Successive edits to a nanobody against a gamma-glutamylcyclotransferase family protein

The target is the gamma-glutamylcyclotransferase family protein from Amphimedon queenslandica, and the binder is a single-domain antibody (nanobody).

Target sequence: MASRIFVYGTLKRGEWNHHLMTNKDNGYAALISEGRLVRPYPVVIMAVEGKKYGYSPRLLPEMPPDKPENIVNGELYEVDSNMLAVLDELETHPIRYKRLQTQCILTGTPSDKFPELAKGSTVDCEVYFYNQVKPEHYLLPFISNFKSADVAD
Starting binder sequence: QVQLVESGGGLVQAGGSLRLSCAASGSSLSRYIVGWYRQAPGKQREVVATSFSEGDSVYADSVKGRFTISRDNDKNTVDLQMNNLKPEDTADYYCRASGVGRGGRWIGYWGQGTQVTVSS

Folding the sequences together gives this model.
């Protein structure tokens, strides 16, 4: 069974957890394309106590009405059930993050492996929403593009 | 190889408390994500609390405020303190340690479980 997962944080190419996606012992993941979520959502950087990196991006489930709409950029992958189980455990689904249905728009040219898709296609997918949300989290700055280097040291 | 042994289960009246312990051998739990899971009769196994190697913890809504997960690095254990127990907490409870192994493989180990019965 294949699933389509939109990633916006440490699982993206060049980010600290991407290696989990490329390791065939974990399962299969194939990059479809860069993309953005159809609906706006906040992405905030939160401290992760004790981690080497110290900070991680977290997608919040609602866009506050008094703030400008936030574009969420990321990458769309097709993954098998083995890879999905790894991602679910990494994200501690459903208690730390909840994987929910959404849509993204492809902003790059899709891989030749997906001939039915084109740049600009709207694609059904799933994304991990942070599930331990408190009101004060919405006071943090919203970002559109996560980079591990921006929060390192 | 990590081996996990749960203990502390038993029969308790509603409103009571139990402390479950997950003891590890073969490797330190300090580098693993350690979760307590439960499986009630006829239900799927579900995570109830997770202790991250970084020190933070998360809880399912059904147990927040009643259960506390804690690590003891000297004993190489991860415990679940369960207070104000309800009949709905009746289940087999399992410890799982998981994380990134050498070579980037996601690895995980289960204990054999310990049974908790909460009588009304």
């Amino acid at each position: 069974m294949a699933s389509r997962i939109f990633v916006y944080g440490t699982l993206k190419r060049g980010e600290w957890n991407h290696h989990l996606m490329t390791n065939k012992d974990n399962g299969y993941a194939a990059l479809i394309s860069e993309g953005r979520l159809v609906r706006p959502y906040p992405v905030v950087i939160m401290a992760v106590e004790g981690k080497k990196y110290g900070y991680s991006p977290r997608l919040l489930p609602e866009m506050p009405p008094d703030k400008p709409e936030n574009i969420v950029n990321g990458e769309l992958y097709e993954v098998d059930s083995n890879m999905l189980a790894v991602l679910d455990e990494l994200e501690t689904h459903p208690i730390r993050y909840k994987r929910l249905q959404t849509q993204c728009i492809l902003t790059g040219t899709p891989s030749d492996k997906f001939p039915e898709l084109a740049k600009g296609s709207t694609v059904d997918c799933e994304v991990y929403f942070y599930n331990q949300v408190k009101p004060e989290h919405y006071l943090l700055p919203f970002i559109s593009n996560f980079k591990s280097a921006d929060v390192a040291d | 190889q990590v081996q996990l042994v749960e203990s502390g289960g038993g029969l308790v009246q509603a409103g009571g408390s139990l402390r479950l312990s997950c003891a590890a051998s073969g490797s330190s739990l300090s580098r693993y994500i350690v979760g307590w899971y439960r499986q009630a009769p006829g239900k799927q196994r579900e995570v109830v609390a997770t202790s991250f190697s970084e020190g933070d913890s998360v809880y399912a809504d059904s147990v927040k405020g009643r259960f506390t997960i804690s690590r003891d690095n000297d004993k190489n254990t991860v415990d679940l303190q369960m207070n104000n127990l309800k009949p709905e907490d009746t289940a087999d409870y399992y410890c799982r340690a998981s994380g990134v192994g050498r070579g980037g493989r996601w690895i995980g180990y289960w204990g054999q479980g310990t049974q908790v019965t909460v009588s009304s």

Every structure and every verdict on binding below comes from computation, not from an experiment. Residues are numbered sequentially along each chain as shown, not by an antibody scheme.

Trial 1. The edits are glutamine in place of Gly104 and lysine in place of Arg105, neighbors in the binder's third CDR loop. In the baseline, Gly104 makes backbone hydrogen bonds to the target's Asn23 and Asn26, and Arg105 lies against the target's Asp25. The effect on the binder's hold on the target is predicted to be a much looser grip, and the baseline stays as it was. Gln104 now touches the target's His19 and hydrogen-bonds to it, but keeps only the backbone bond to Asn23; Lys105 still lies against Asp25. The lost bond to Asn26 may contribute, though the two edits cannot be separated here.

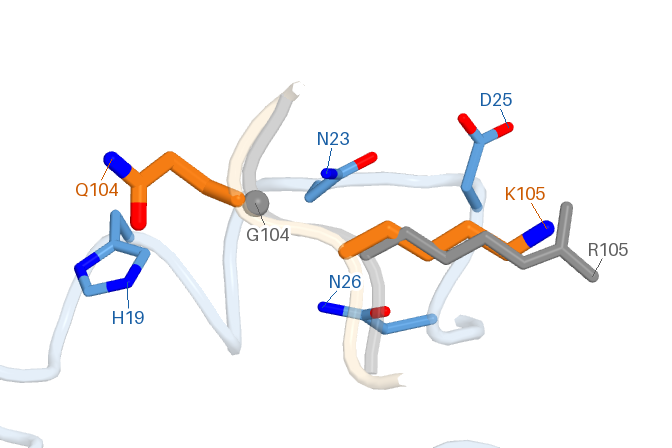
Close-up of glutamine in place of Gly104 and lysine in place of Arg105, with the old side chains in gray, the new ones in orange and the target's His19, Asn23, Asp25 and Asn26 in blue. Each close-up shows one of several predicted models, with close polar atoms joined by dashes; only those that persist from model to model count as bonds in the text.

Trial 2. The edit is lysine in place of Val58, in the second CDR loop, where the valine rests against the target's Ile95 and Gln132. For the binder carrying Lys58, association with the target is predicted to be strongly disfavored relative to the baseline, which is kept. Lys58 touches the same two target residues, but the salt bridge between the binder's Asp56 and the target's Arg96 disappears. A likely reason is charge: a second positive group near this pair can disturb it.

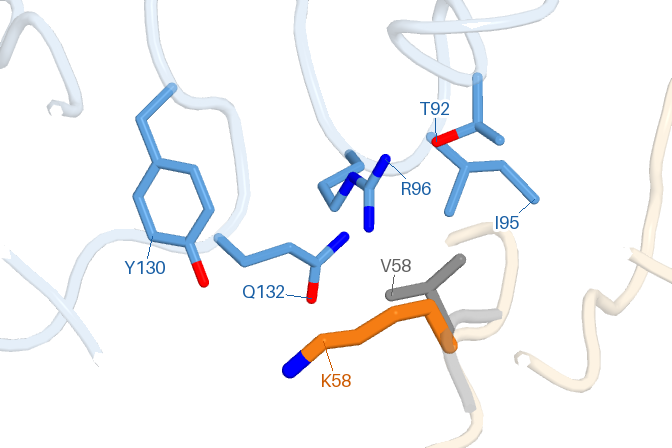
Close-up of lysine in place of Val58, with the target's Thr92, Ile95, Arg96, Tyr130 and Gln132.

Trial 3. Three edits come together: serine in place of Asp56 and phenylalanine in place of Tyr59, both in the second CDR loop, and glycine in place of Ser98 in the third. Asp56 forms a salt bridge with the target's Arg96, Tyr59 only grazes the target's Ile95 and Gln132, and Ser98 hydrogen-bonds to the target's Glu89. Together these edits make the predicted binding much weaker, and the baseline does not change. Ser56 sits against the target's Glu49 instead of pairing with Arg96, Phe59 grazes Ile95 alone, and Gly98 has only a slight touch on Glu89. Serine has no charge to offer Arg96, which probably matters, but the other two edits may share the cost.

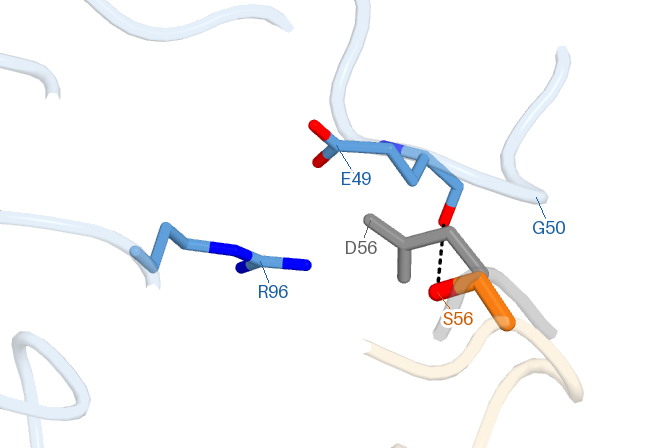
Close-up of serine in place of Asp56, with the target's Glu49, Gly50 and Arg96.

Trial 4. The edit is asparagine in place of Arg105, in the third CDR loop, where the arginine lies against the target's Asp25. The edit is predicted to destabilize the complex with the target, plainly though not drastically, so the baseline remains. Asn105 makes only marginal contact with the target's Asn23, Asp25 and Asn26, and the neighboring Gly104 loses its backbone hydrogen bond to Asn26. Asparagine is shorter than arginine and uncharged, so it is probably a poorer partner for the acidic Asp25.

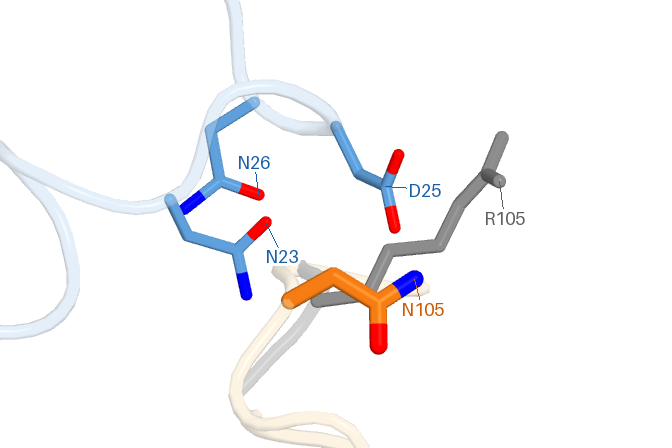
Close-up of asparagine in place of Arg105, with the target's Asn23, Asp25 and Asn26.

Trial 5. The edits are threonine in place of Asp56 and aspartate in place of Gly104. Asp56 holds the target's Arg96 in a salt bridge; Gly104 makes backbone hydrogen bonds to the target's Asn23 and Asn26. The binder's hold on the target is predicted to become much looser, and the baseline is retained. Thr56 rests against the target's Glu49, with the salt bridge gone. Asp104 keeps both backbone bonds and adds contact with the target's His19. The missing charge at position 56 is the clearer loss, but the pair was tried only together.

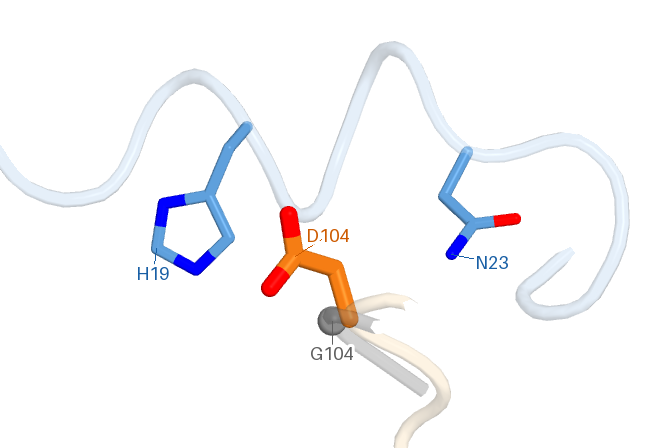
Close-up of aspartate in place of Gly104, with the target's His19 and Asn23.

Trial 6. The edits are tyrosine in place of Phe52 and asparagine in place of Asp56, in the second CDR loop, and alanine in place of Gly108, in the third. Phe52 lies against the target's Thr92 and Arg96, Asp56 forms the salt bridge with Arg96, and Gly108 has no lasting contact with the target. For the binder carrying all three, association is predicted to be strongly disfavored relative to the baseline, which stands. The modelled placement of this variant on the target is too uncertain for its contacts to be read. Asparagine does lack the charge that pairs with Arg96, but no single edit can be blamed.

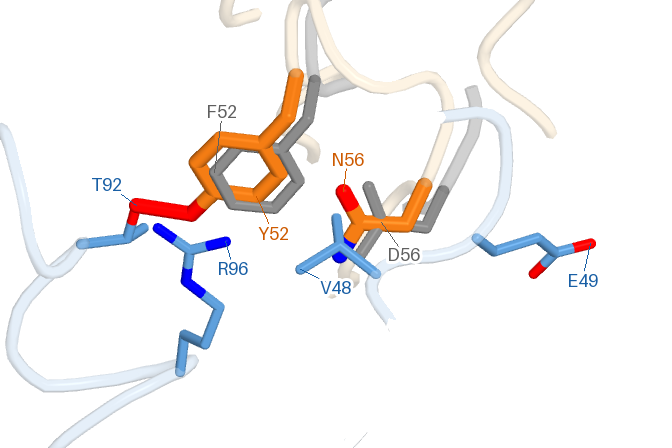
Close-up of tyrosine in place of Phe52 and asparagine in place of Asp56, with the target's Val48, Glu49, Thr92 and Arg96.

Trial 7. The edits are glutamine in place of Glu54 and leucine in place of Tyr59, in the second CDR loop, and tyrosine in place of Gly103, in the third. Glu54 lies against the target's Val48, Glu49 and Gly50; Tyr59 grazes Ile95 and Gln132; Gly103 makes a backbone hydrogen bond to Asn23. This combination makes the predicted binding weaker, and the baseline is unchanged. Gln54 has only light contact with Glu49, Gly50 and Lys51 of the target. Leu59 grazes the same residues as before, Tyr103 keeps the backbone bond, and the binder's Ala60 newly touches Ile95. The thinner contact at position 54 is a possible cause, not an isolated one.

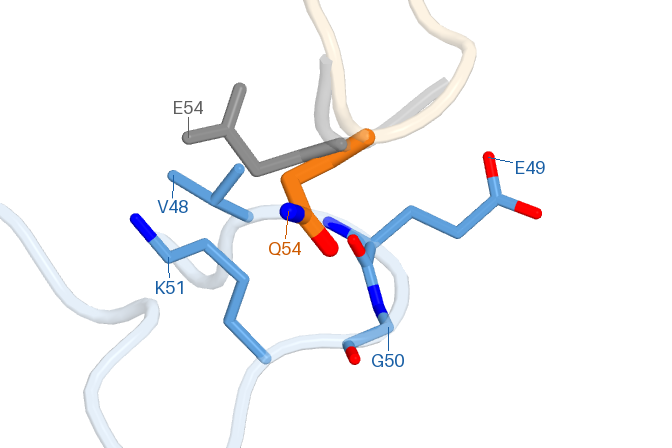
Close-up of glutamine in place of Glu54, with the target's Val48, Glu49, Gly50 and Lys51.

Trial 8. The edits are tyrosine in place of Phe52, tyrosine in place of Trp106 and tyrosine in place of Gly108. Phe52 lies against the target's Thr92 and Arg96. Trp106, in the third CDR loop, is buried against Leu20, Val86, Glu89 and Leu90 of the target, with a hydrogen bond to Glu89 and a backbone one to Asn26. Gly108 has no steady contact. The three edits are predicted to destabilize the complex severely, and the baseline holds. Again the modelled pose is too unsure to yield contacts. Tyrosine is smaller than tryptophan and may fill the greasy part of this site less well, but the edits are not separated.

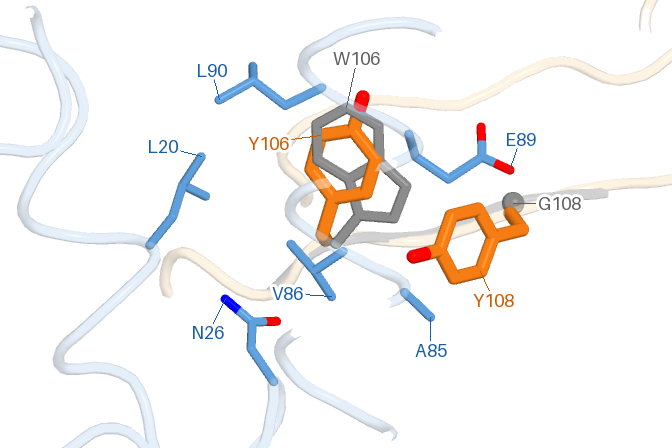
Close-up of tyrosine in place of Trp106 and tyrosine in place of Gly108, with the target's Leu20, Asn26, Ala85, Val86, Glu89 and Leu90.

Trial 9. The edits are leucine in place of Thr50 and tryptophan in place of Phe52, both in the second CDR loop. Thr50 touches the target's Thr92, and Phe52 touches Thr92 and Arg96. The predicted effect on the binder's hold is a much looser one, and the baseline is not replaced. Both new side chains touch the same target residues as the old ones. Nearby, Asp56 gains contact with the target's Glu49, while Glu54 loses Val48. These modest shifts do not explain so large a drop.

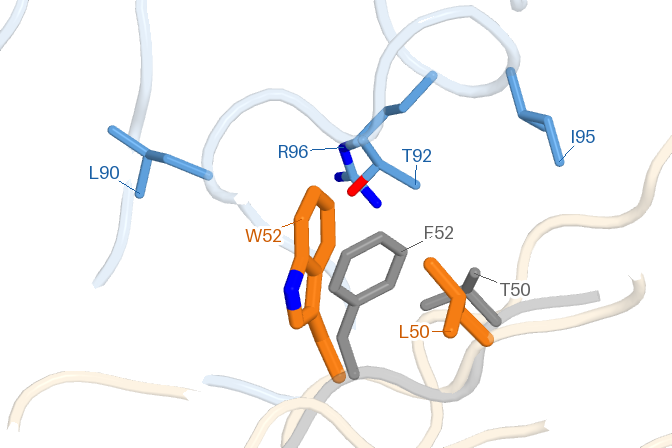
Close-up of leucine in place of Thr50 and tryptophan in place of Phe52, with the target's Leu90, Thr92, Ile95 and Arg96.

Trial 10. The edits are valine in place of Phe52, aspartate in place of Gly55 and asparagine in place of Ser57, all in the second CDR loop. Phe52 lies against the target's Thr92 and Arg96, Gly55 only grazes Glu49, and Ser57 has no steady contact. For the binder carrying these three edits, association with the target is predicted to be favored over the baseline, and this design becomes the new baseline. Val52 touches Arg96 but no longer Thr92, Asp55 lies against Glu49, and Asn57 grazes Arg96. The binder's Ser53 now hydrogen-bonds to the backbone of Glu49, and Ser98 touches Glu89, while Glu54 loses Val48. The smaller Val52 may let the loop settle closer, but the gain belongs to the set.

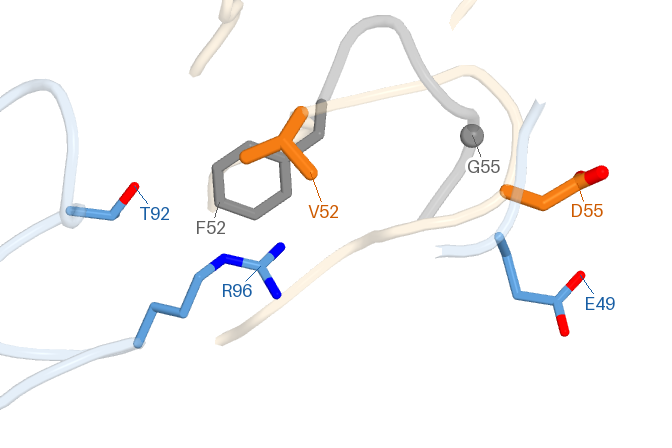
Close-up of valine in place of Phe52 and aspartate in place of Gly55, with the target's Glu49, Thr92 and Arg96.

Trial 11. The edits are isoleucine in place of Asp56 and methionine in place of the binder's Arg96, at the start of the third CDR loop. Asp56 touches the target's Val48 and forms a salt bridge with the target's Arg96; the binder's Arg96 forms another with the target's Glu89. The two edits make the predicted binding much weaker, and the trial 10 design remains the baseline. No trustworthy pose emerges, so new contacts cannot be described. Both replacements are uncharged and cannot form either salt bridge, which is the likely reason, with the shares unknown.

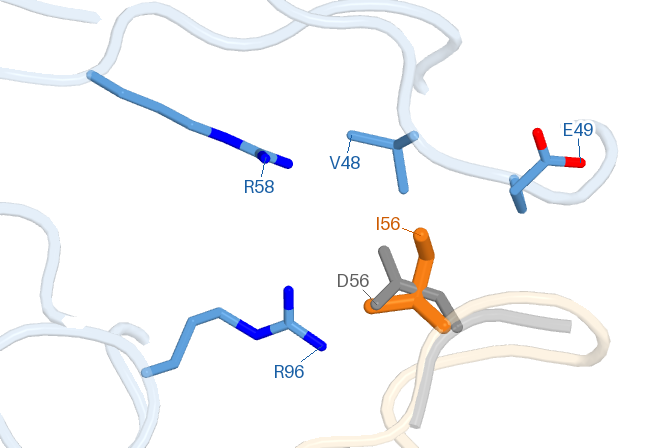
Close-up of isoleucine in place of Asp56, with the variant laid onto the earlier design's pose and the target's Val48, Glu49, Arg58 and Arg96 drawn.

Trial 12. The edits are threonine in place of Ser53 and tyrosine in place of Asp56. Ser53 hydrogen-bonds to the backbone of the target's Glu49, and Asp56 touches Val48 and pairs with Arg96. The outcome is a complex predicted to be strongly destabilized, and the baseline is kept. Thr53 preserves its hydrogen bond. Tyr56 touches Glu49 and Arg96 and hydrogen-bonds to the target's Tyr130, yet the salt bridge is gone. Contacts from the binder's Asp55, Val58 and Lys64 to Glu49, Arg96 and Gln132, respectively, are lost too. Contact with Arg96 without a negative charge seems a poor substitute for the ion pair.

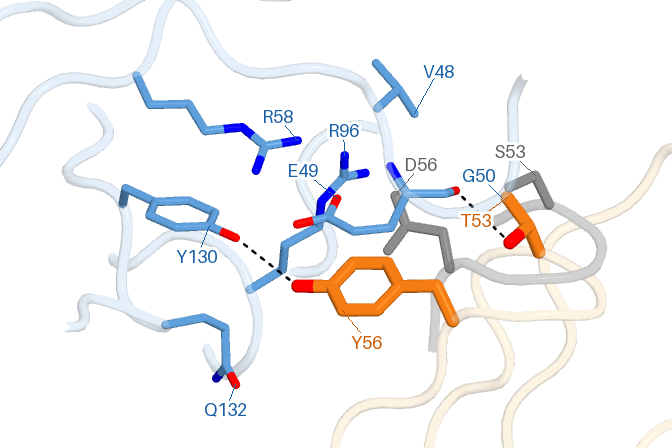
Close-up of threonine in place of Ser53 and tyrosine in place of Asp56, with the target's Val48, Glu49, Gly50, Arg58, Arg96, Tyr130 and Gln132.

Trial 13. The edit is methionine in place of Gly104, which makes backbone hydrogen bonds to the target's Asn23 and Asn26. The binder's hold on the target is predicted to be looser, and the baseline stays. Met104 lies against His19 and keeps the backbone bond to Asn23 but not the one to Asn26. The added bulk probably costs more in the loop's fit than the contact with His19 returns.

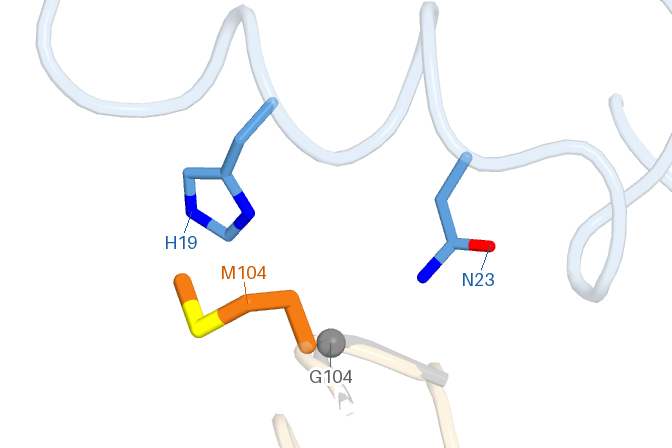
Close-up of methionine in place of Gly104, with the target's His19 and Asn23.

Trial 14. The edits are arginine in place of Tyr59, serine in place of Gly103 and alanine in place of Gly104. Tyr59 grazes the target's Ile95 and Gln132, Gly103 makes a backbone hydrogen bond to Asn23, and Gly104 makes them to Asn23 and Asn26. For this binder, association with the target is predicted to be disfavored relative to the baseline, which is retained. Those backbone bonds all survive, Arg59 grazes the same residues, and Ala104 touches His19. Elsewhere, the binder's Ile33, Asp55 and Val100 gain contacts with Thr92, Gly50 and Leu20, while Val52 loses Arg96 and Lys64 loses its hydrogen bond to Gln132. With gains and losses mixed, the contacts do not settle the cause.

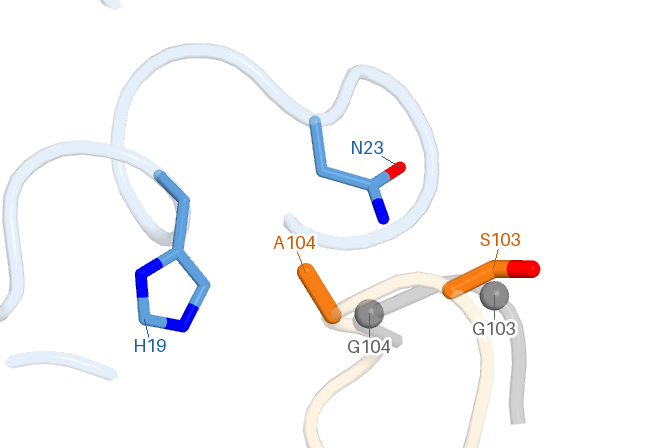
Close-up of serine in place of Gly103 and alanine in place of Gly104, with the target's His19 and Asn23.

Trial 15. The edit is methionine in place of Thr50, which touches the target's Thr92. It makes the predicted binding much weaker, and the baseline is unchanged. Met50 still touches Thr92, and the binder's Val47 gains Pro94. But Val52 loses Arg96, Ser53 loses its hydrogen bond to the backbone of Glu49, Asp55 loses its contact with Glu49, and Asp56 now sits close to that like-charged residue. The longer side chain probably pushes the loop out of its better arrangement.

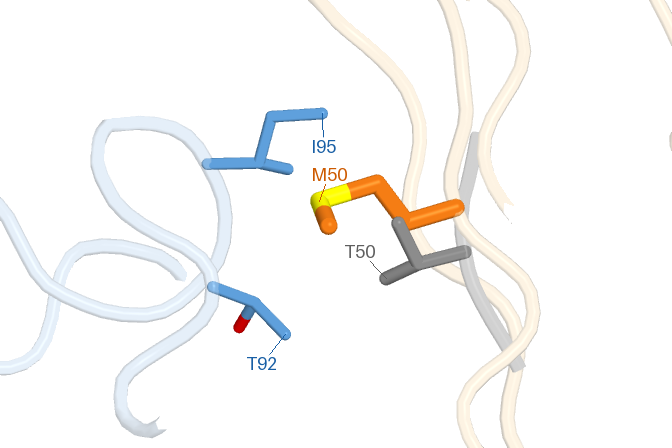
Close-up of methionine in place of Thr50, with the target's Thr92 and Ile95.

Trial 16. The edit is serine in place of Val58, which in this baseline touches the target's Ile95, Arg96 and Gln132. The edit is predicted to stabilize the complex with the target, and the design carrying it becomes the baseline. Ser58 touches the same three residues. Around it, Thr50 gains contact with Ile95 and Asp56 gains a salt bridge with the target's Arg58, at the price of Lys64's hydrogen bond to Gln132. A small, uncharged polar side chain plausibly suits the polar Arg96 and Gln132 without competing for Asp56.

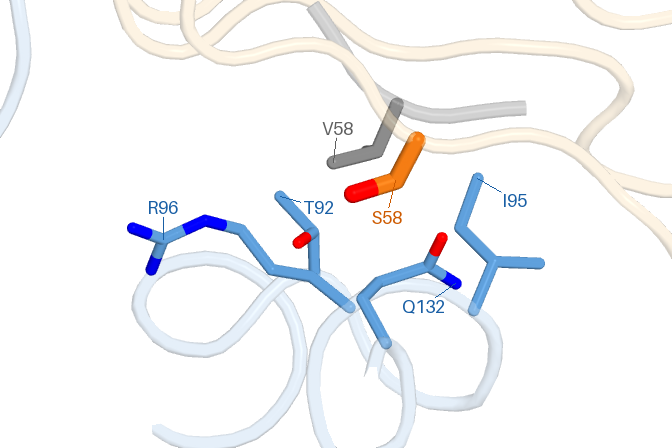
Close-up of serine in place of Val58, with the target's Thr92, Ile95, Arg96 and Gln132.

Trial 17. The edit is valine in place of Asp56, which now forms salt bridges with both Arg58 and Arg96 of the target. The predicted effect is a much looser hold, and the trial 16 design remains the baseline. Val56 merely rests against Glu49, and both salt bridges are gone. This edit stands alone, so the loss can be laid to position 56; the likely reason is that an uncharged side chain leaves two arginines without their partner.

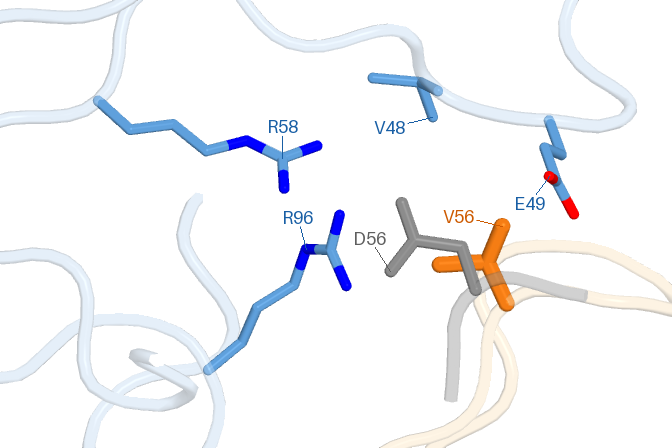
Close-up of valine in place of Asp56, with the target's Val48, Glu49, Arg58 and Arg96.

Trial 18. The edits are aspartate in place of Thr50 and lysine in place of the binder's Arg96. Thr50 touches the target's Thr92 and Ile95; the binder's Arg96 lies against Glu89 and forms a salt bridge with it. For the binder carrying both, association with the target is predicted to be favored over the baseline, and the two edits are carried forward. Asp50 touches and hydrogen-bonds to Thr92 and forms a salt bridge with the target's Arg96. Lys96 keeps the salt bridge to Glu89, though Ser98 loses its contacts there. Asp56 and Tyr59 add backbone hydrogen bonds to Arg96 and Gln132. The new negative charge facing Arg96 is a likely source of the gain, but the edits were not tried apart.

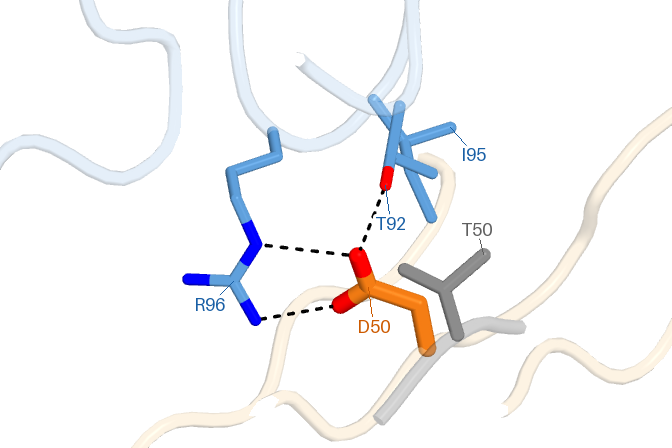
Close-up of aspartate in place of Thr50, with the target's Thr92, Ile95 and Arg96.

The last baseline is the best design overall, predicted to bind far more strongly than the starting one. It carries Asp50, Val52, Asp55, Asn57, Ser58 and Lys96.

Final binder sequence: QVQLVESGGGLVQAGGSLRLSCAASGSSLSRYIVGWYRQAPGKQREVVADSVSEDDNSYADSVKGRFTISRDNDKNTVDLQMNNLKPEDTADYYCKASGVGRGGRWIGYWGQGTQVTVSS

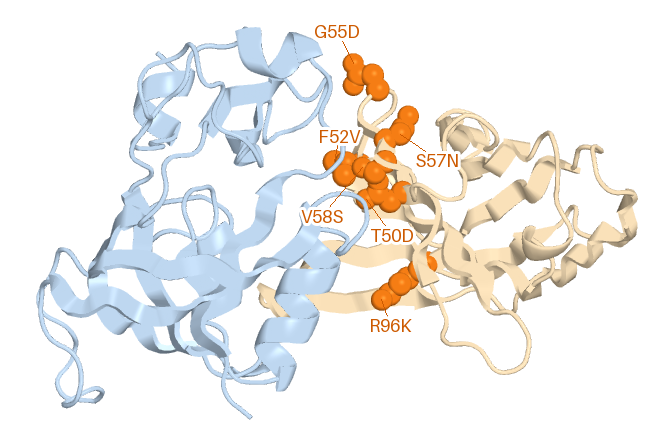
The whole final complex, with the target in pale blue, the binder in pale orange and the side chains that differ from the start shown as orange spheres.

What this target wants from a binder

The predictions favor a second CDR loop that brings negative charge to the target's Arg58 and Arg96. Position 56 is the firmest case: aspartate is favored, and every replacement tried, whether small, polar, greasy or aromatic, comes out much worse, with valine showing this alone. At position 50, aspartate is favored in company with Lys96, while methionine alone is strongly disfavored and leucine fails in a pair. Position 58 favors small, uncharged serine over valine, and valine over lysine. At position 52, valine belongs to a favored set, whereas tyrosine and tryptophan appear only in disfavored ones; none was tested alone.

In the third CDR loop, a positive charge at position 96 is favored for the target's Glu89; lysine serves in the best design, and methionine appears only in a poor pair. Glycine is favored at position 104, where every side chain tried reaches His19 without a predicted benefit, methionine on its own among them. Arginine is favored over asparagine at position 105, beside Asp25. Trp106 is best kept for its broad contact with Leu20, Val86, Glu89 and Leu90, although its one replacement came with other edits.

The things to avoid, then, are losing the acid at position 56, adding positive charge at 58, placing long greasy side chains at 50 and putting any side chain at 104. The roles of positions 54, 59, 98 and 103 stay open, since their edits came only in combination.